The target is an ATP-binding cassette domain-containing protein from Streptomyces. The site of interest is mostly a set of strands, with nonpolar side chains such as leucine, valine and methionine lying among aspartates and arginines. We approach it with a 78-residue minibinder.

Target sequence: MGRDFGEEMNQDGEEIVVLEGAVHGKTIDSPSVICDVNLVVRKGIFLAVMGPRESGRTTLLRSLAGQVQLTSGFLWRAPEAHDAVLCGGEFDERALDGPPRLLLVDDAGPAQCTLLRAAVDDGRAVAAVATTDDVTGAAAADAVLFMRRGRVVDMVAGSNPARVRQCLRRVGGEPET

Starting binder: MKKRELSKREIEEEFLRIADELIRELGRISTETLLFKVVFNKAVEEFESRGYDTSLVKRNMRELYRLFKRRFRAFKAQ

At the outset, the binder's first helix lies against the target's Met155 to Ala157, while its second reaches Asp36, Leu39, Arg148 and Asp154. All structures and outcomes here are computed predictions, untested by experiment. Each round alters the working design, meaning the best one so far.

## Round 1: E5S, L22I and L26N

The binder's Glu5 sits in a loop with no lasting target contact. In the first helix, Leu22 grazes the target's Met155, and Leu26 rests against Met155, Val156 and Ala157. With all three changes, binding is expected to decrease relative to the working design. The variant has no reliable placement on the target, and no single change can be blamed. None is kept.

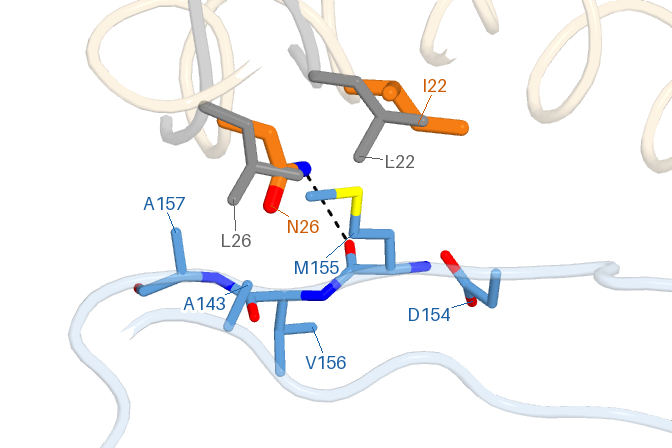
L26N and L22I near the target's Met155, Val156 and Ala157, with old side chains gray, new ones orange and target residues blue. The close-ups each come from a single predicted structure, whose polar contacts are dashed; the text follows the consensus of the predictions, so the two can differ.

## Round 2: E25R

Glu25, in the binder's first helix, forms a salt bridge with the target's Arg163. Carrying E25R, the binder is predicted to bind less well, and it finds no dependable pose. Two positive charges facing each other are a likely cause, so glutamate stays.

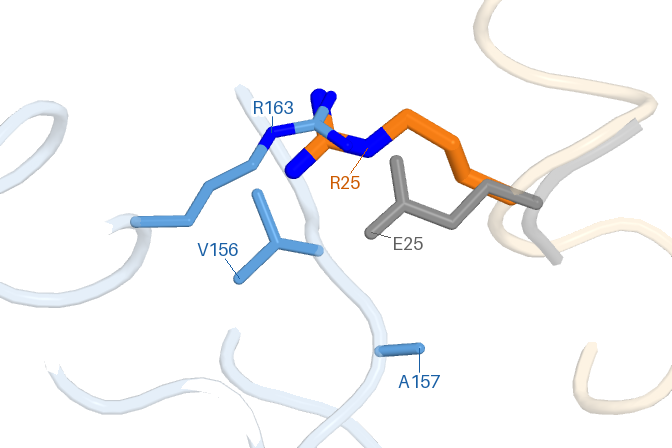
E25R laid onto the earlier pose, beside the target's Val156, Ala157 and Arg163.

## Round 3: E25W

The same glutamate, partner to Arg163, now becomes tryptophan. Versus the working design, this variant is predicted to be the weaker binder, with an uncertain pose. Tryptophan is uncharged, which suggests that losing the salt bridge is costly even without repulsion. The change is dropped.

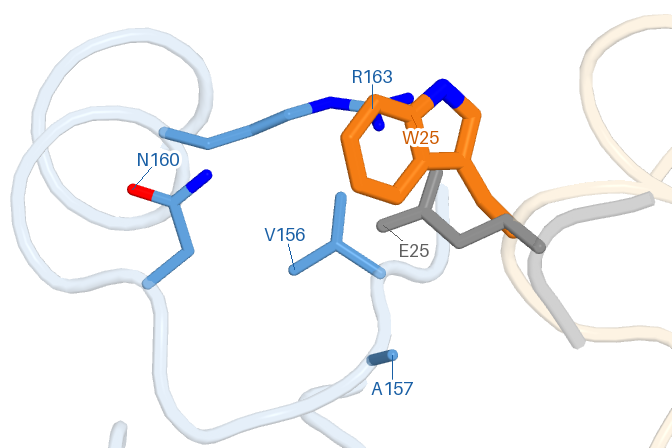
E25W laid onto the earlier pose, near the target's Ala157, Asn160 and Arg163.

## Round 4: V38Y

Val38, in the binder's second helix, sits against the target's Asp154. With tyrosine here, binding is expected to decrease, and no convincing complex emerges. The large ring may not fit where the helix runs close to the strand. Valine remains.

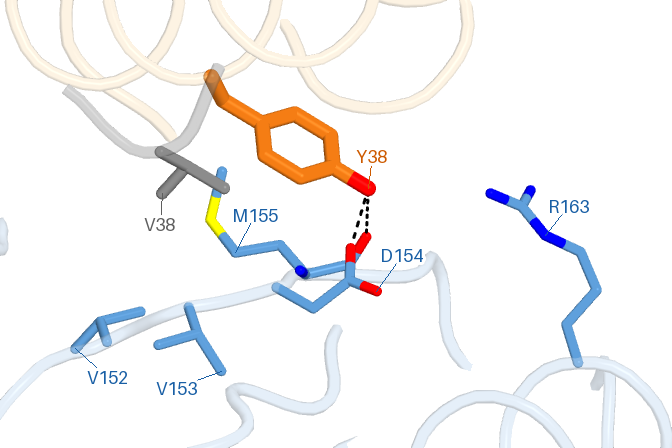
V38Y beside the target's Val152 through Met155.

## Round 5: E25K

Lysine replaces the glutamate that pairs with the target's Arg163. Carrying E25K, the binder is impaired in predicted binding and again lacks a settled pose. Lysine is slimmer than arginine but also positive, so charge is the probable problem. The working design is unchanged.

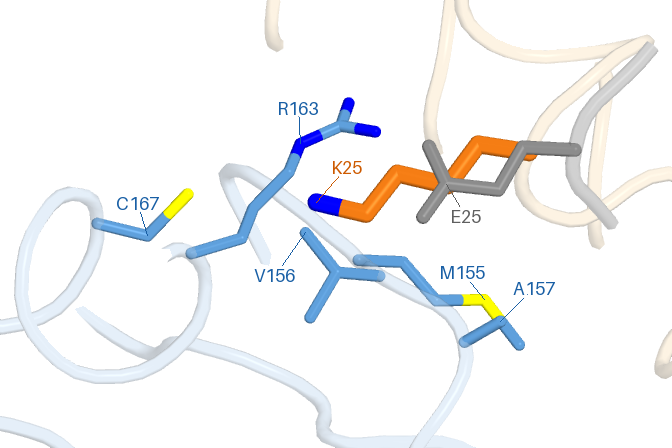
E25K laid onto the earlier pose, near the target's Val156, Ala157 and Arg163.

## Round 6: I29P

Ile29, at the end of the binder's first helix, leans on the target's Asp142. The I29P variant is predicted to be a far weaker binder, with no trustworthy placement. Proline lacks a backbone NH and restricts the chain, so it may distort the helix end as well as remove the isoleucine's contact. It is discarded.

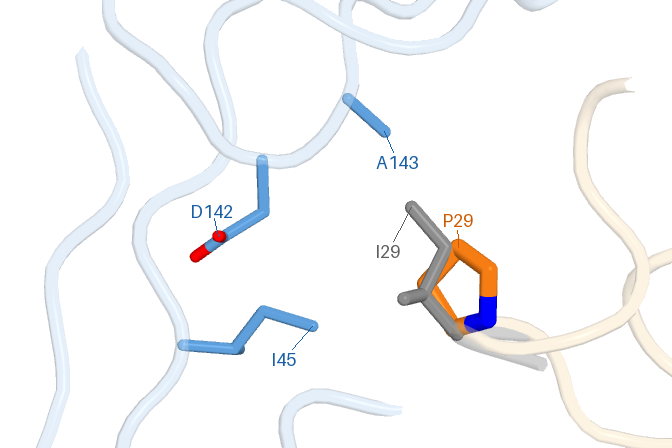
I29P laid onto the earlier pose, near the target's Ile45, Asp142 and Ala143.

## Round 7: E45F

Glu45, in the binder's second helix, makes a salt bridge with the target's Arg148. With phenylalanine in its place, binding is expected to increase. The ring settles against Arg148, Val153, Arg170 and Val171, and the pose shifts, bringing the binder's Leu34 onto the target's Val40.

Valines and the hydrocarbon stems of arginines can make a good seat for an aromatic ring, apparently worth more here than the charge pair. E45F joins the working design.

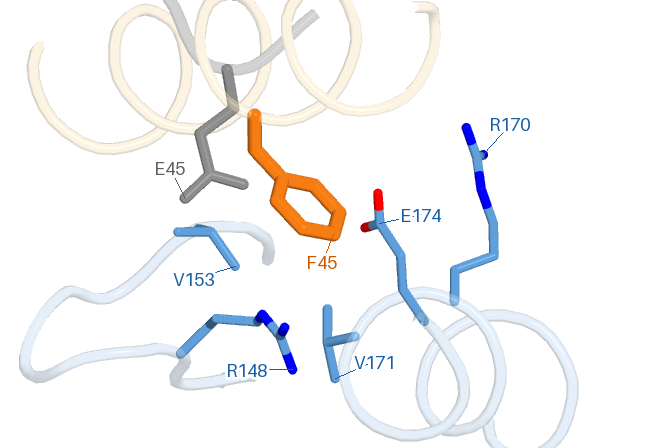
E45F among the target's Arg148, Val153, Arg170 and Val171.

## Round 8: E25Y, L34W and E46Q

The binder's Glu25 pairs with the target's Arg163. In the second helix, Leu34 contacts Asn38, Leu39 and Val40, and Glu46 pairs with Arg170. Carrying these three changes, the binder is greatly impaired in predicted binding and has no reliable pose. Lost charge pairs or crowding by tryptophan could be responsible, but the effects cannot be separated. All are dropped.

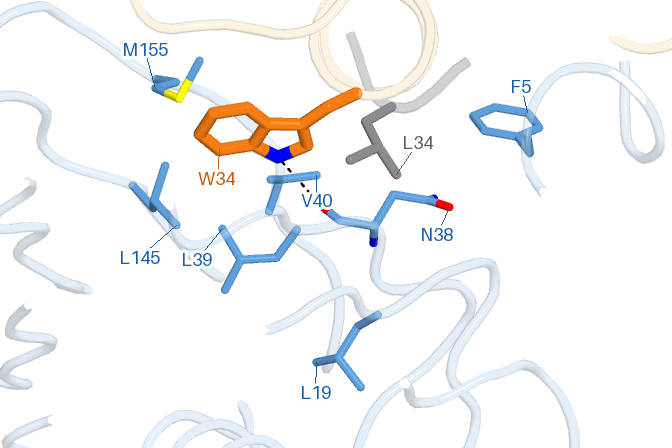
L34W near the target's Asn38, Leu39, Val40, Leu145 and Met155.

## Round 9: E25R

Arginine again replaces the binder's Glu25, which still bridges to Arg163, this time with Phe45 present. Versus the working design, the variant is predicted to be much the weaker binder, and its placement is uncertain. The aromatic contact evidently cannot offset the reversed charge, so Glu25 is retained.

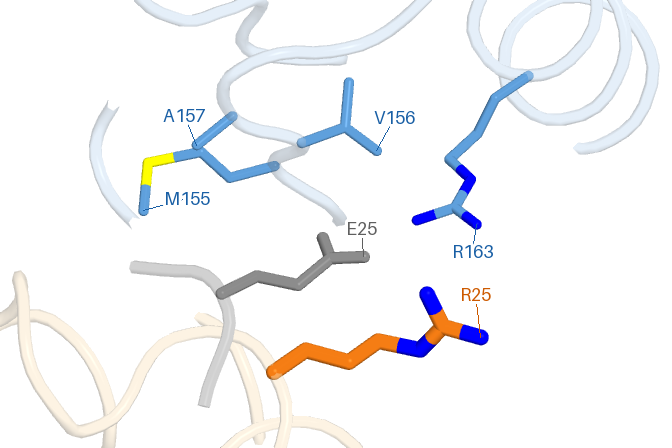
E25R beside the target's Met155, Val156, Ala157 and Arg163.

## Round 10: V38T

The binder's Val38 now touches the target's Val152, Asp154 and Met155. With threonine, binding is expected to decrease. The new residue keeps Asp154 and Met155 but loses Val152. Threonine has valine's shape with a hydroxyl in place of a methyl, so this result and V38Y together suggest a preference for something small and nonpolar. Valine stays.

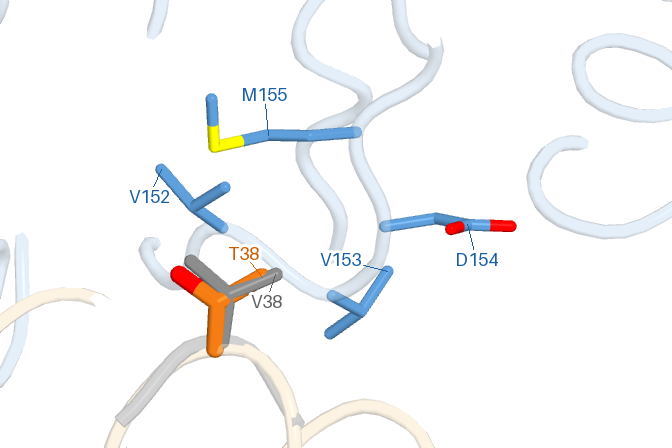
V38T against the target's Val152, Asp154 and Met155.

## Round 11: N41F

Asn41, in the binder's second helix, hydrogen bonds to the backbone of the target's Val152 and touches Val153. Carrying N41F, the binder is essentially unchanged in predicted binding. The ring meets Asp36, Arg151 and Val153, but the hydrogen bond goes, as does the contact between the binder's Leu34 and Val40. Gains and losses seem to cancel, and the change is not adopted.

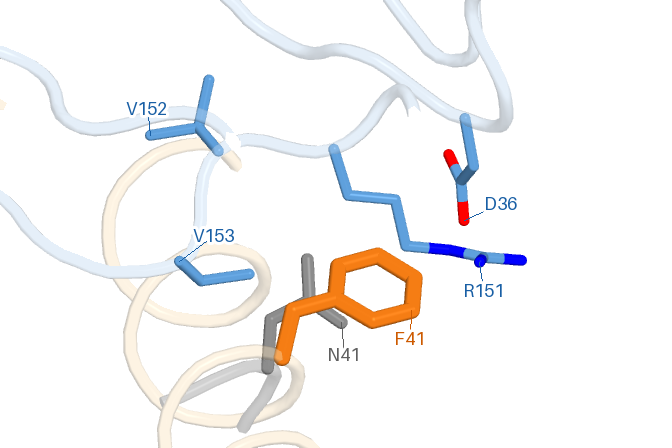
N41F near the target's Asp36, Arg151, Val152 and Val153.

## Round 12: S30A

Ser30, in the loop between the binder's first two helices, has no persistent target contact at this stage. The S30A variant is predicted to be the stronger binder. Alanine only brushes the target's Met155, and the binder's Leu34 loses Val40, so the contacts hardly explain the gain. A methyl may simply suit the neighboring methionine better than a hydroxyl does. S30A is carried forward.

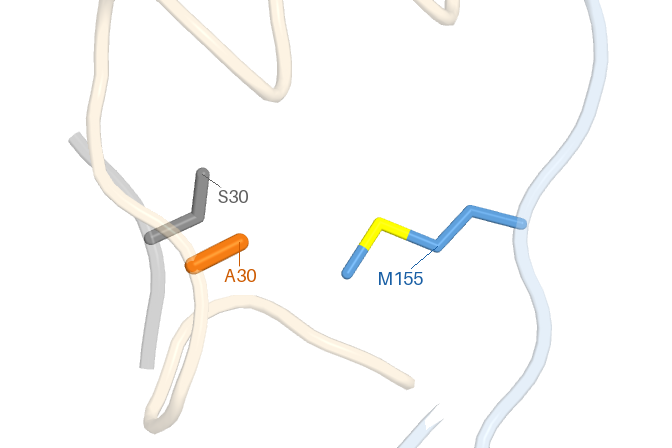
S30A next to the target's Met155.

## Round 13: L26N, R28K and T31S

The binder's Leu26 lies against the target's Met155, Val156 and Ala157. Nearby, Arg28 makes no regular contact, and Thr31 in the loop touches Val40. With the three changes together, binding is expected to increase.

Asn26 hydrogen bonds to the backbone of Met155 and Ala157 while still touching Met155. Lys28 stays clear of the target, and Ser31 skims Val40 and Arg42. Elsewhere, the binder's Ala30 settles onto Met155, Thr33 gains a backbone hydrogen bond with Asn38, and Asn41 reaches Arg151, while Glu25 lets go of Ala157.

An amide is well suited to pairing with exposed strand backbone, which may contribute. However, L26N was also in the round 1 variant that fared worse, and it is never tested alone. All three changes are kept, with the credit shared.

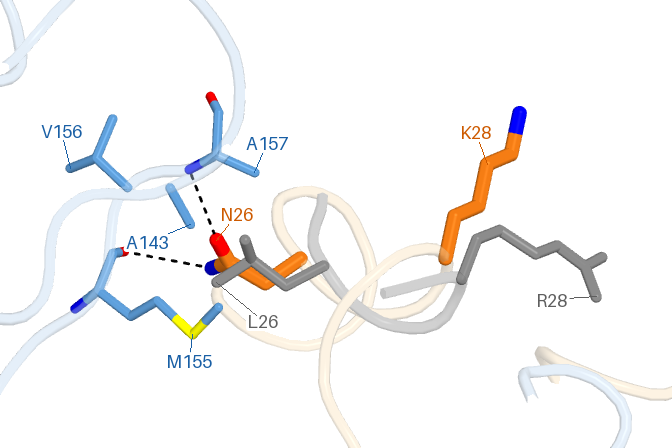
L26N and R28K, with the target's Ala143, Met155, Val156 and Ala157.

## Round 14: K76W

Lys76, in the binder's third helix, has no sustained contact with the target. Carrying K76W, the binder is about level in predicted binding. Tryptophan finds no steady partner either, which probably explains the result, and the binder's Thr33 merely rearranges its contact with Asn38. Lysine remains.

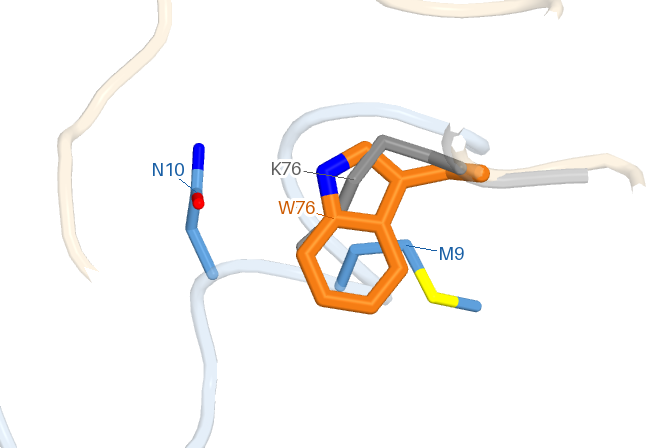
K76W, with the target's Met9 and Asn10.

## Round 15: L34M

The binder's Leu34 currently rests against the target's Leu39 and Met155. Versus the working design, the L34M variant is predicted to be the stronger binder. Methionine keeps those contacts and adds Asn38 and Leu145. Its long, unbranched side chain can probably reach into this largely nonpolar patch without the bulk of a ring. L34M enters the working design.

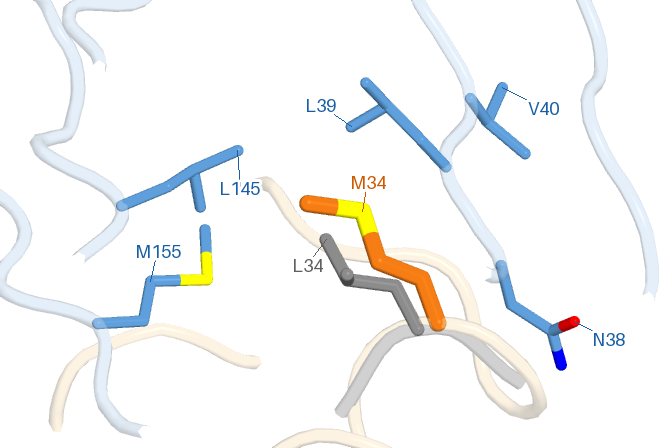
L34M among the target's Asn38, Leu39, Leu145 and Met155.

## Round 16: E46M

Glu46, in the binder's second helix, forms a salt bridge with the target's Arg170. With methionine there, binding is expected to stay about level. Met46 only grazes Arg170, and the binder's Ser31 loses its contact with Val40. This salt bridge seems less important than the one at position 25, but replacing it brings no clear gain, so glutamate stays.

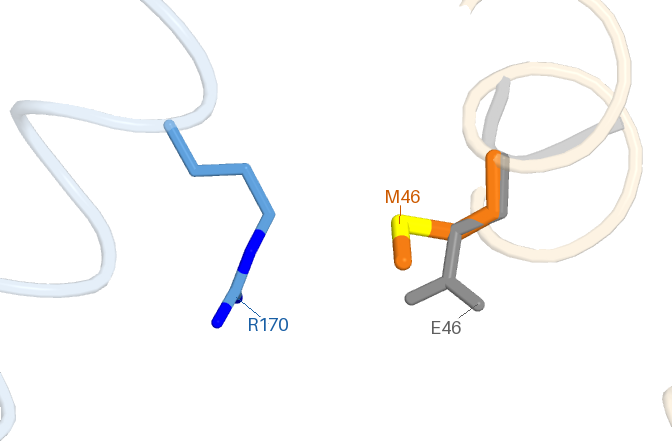
E46M beside the target's Arg170.

## What this target wants

The best design overall is the one from round 15, carrying L26N, R28K, A30 from the S30A change, T31S, L34M and E45F. It is predicted to bind far better than the starting design, with a confidently modelled interface.

Final binder: MKKRELSKREIEEEFLRIADELIRENGKIASETMLFKVVFNKAVFEFESRGYDTSLVKRNMRELYRLFKRRFRAFKAQ

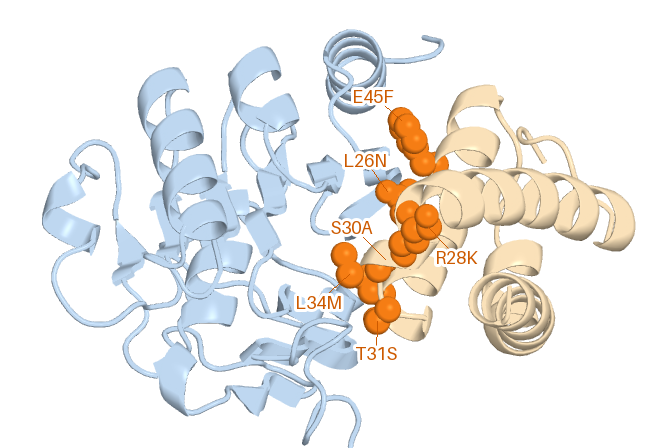
The final complex, with the target pale blue, the binder pale orange and side chains that differ from the start as orange spheres.

The predictions favor a nonpolar core along the target's strands. On the binder, that means flexible methionine at 34 reaching Leu39, Leu145 and Met155, compact valine at 38 against Val152, and alanine at 30 beside Met155. They also favor phenylalanine at 45, seated among Arg148, Arg170 and Val171.

Around that core, they favor glutamate at 25 facing Arg163. The final model adds salt bridges from the binder's Glu21 to Arg163, Lys37 to Asp36 and Lys42 to Asp154, though none of these is tested. Asparagines at 26 and 41 hydrogen bond to the target's backbone, but the first is supported only in combination and the second can give way to phenylalanine. Positions 46 and 76 tolerate the single changes tried.

The predictions argue against positive or aromatic residues at 25, proline at 29, and bulky or polar residues at 38.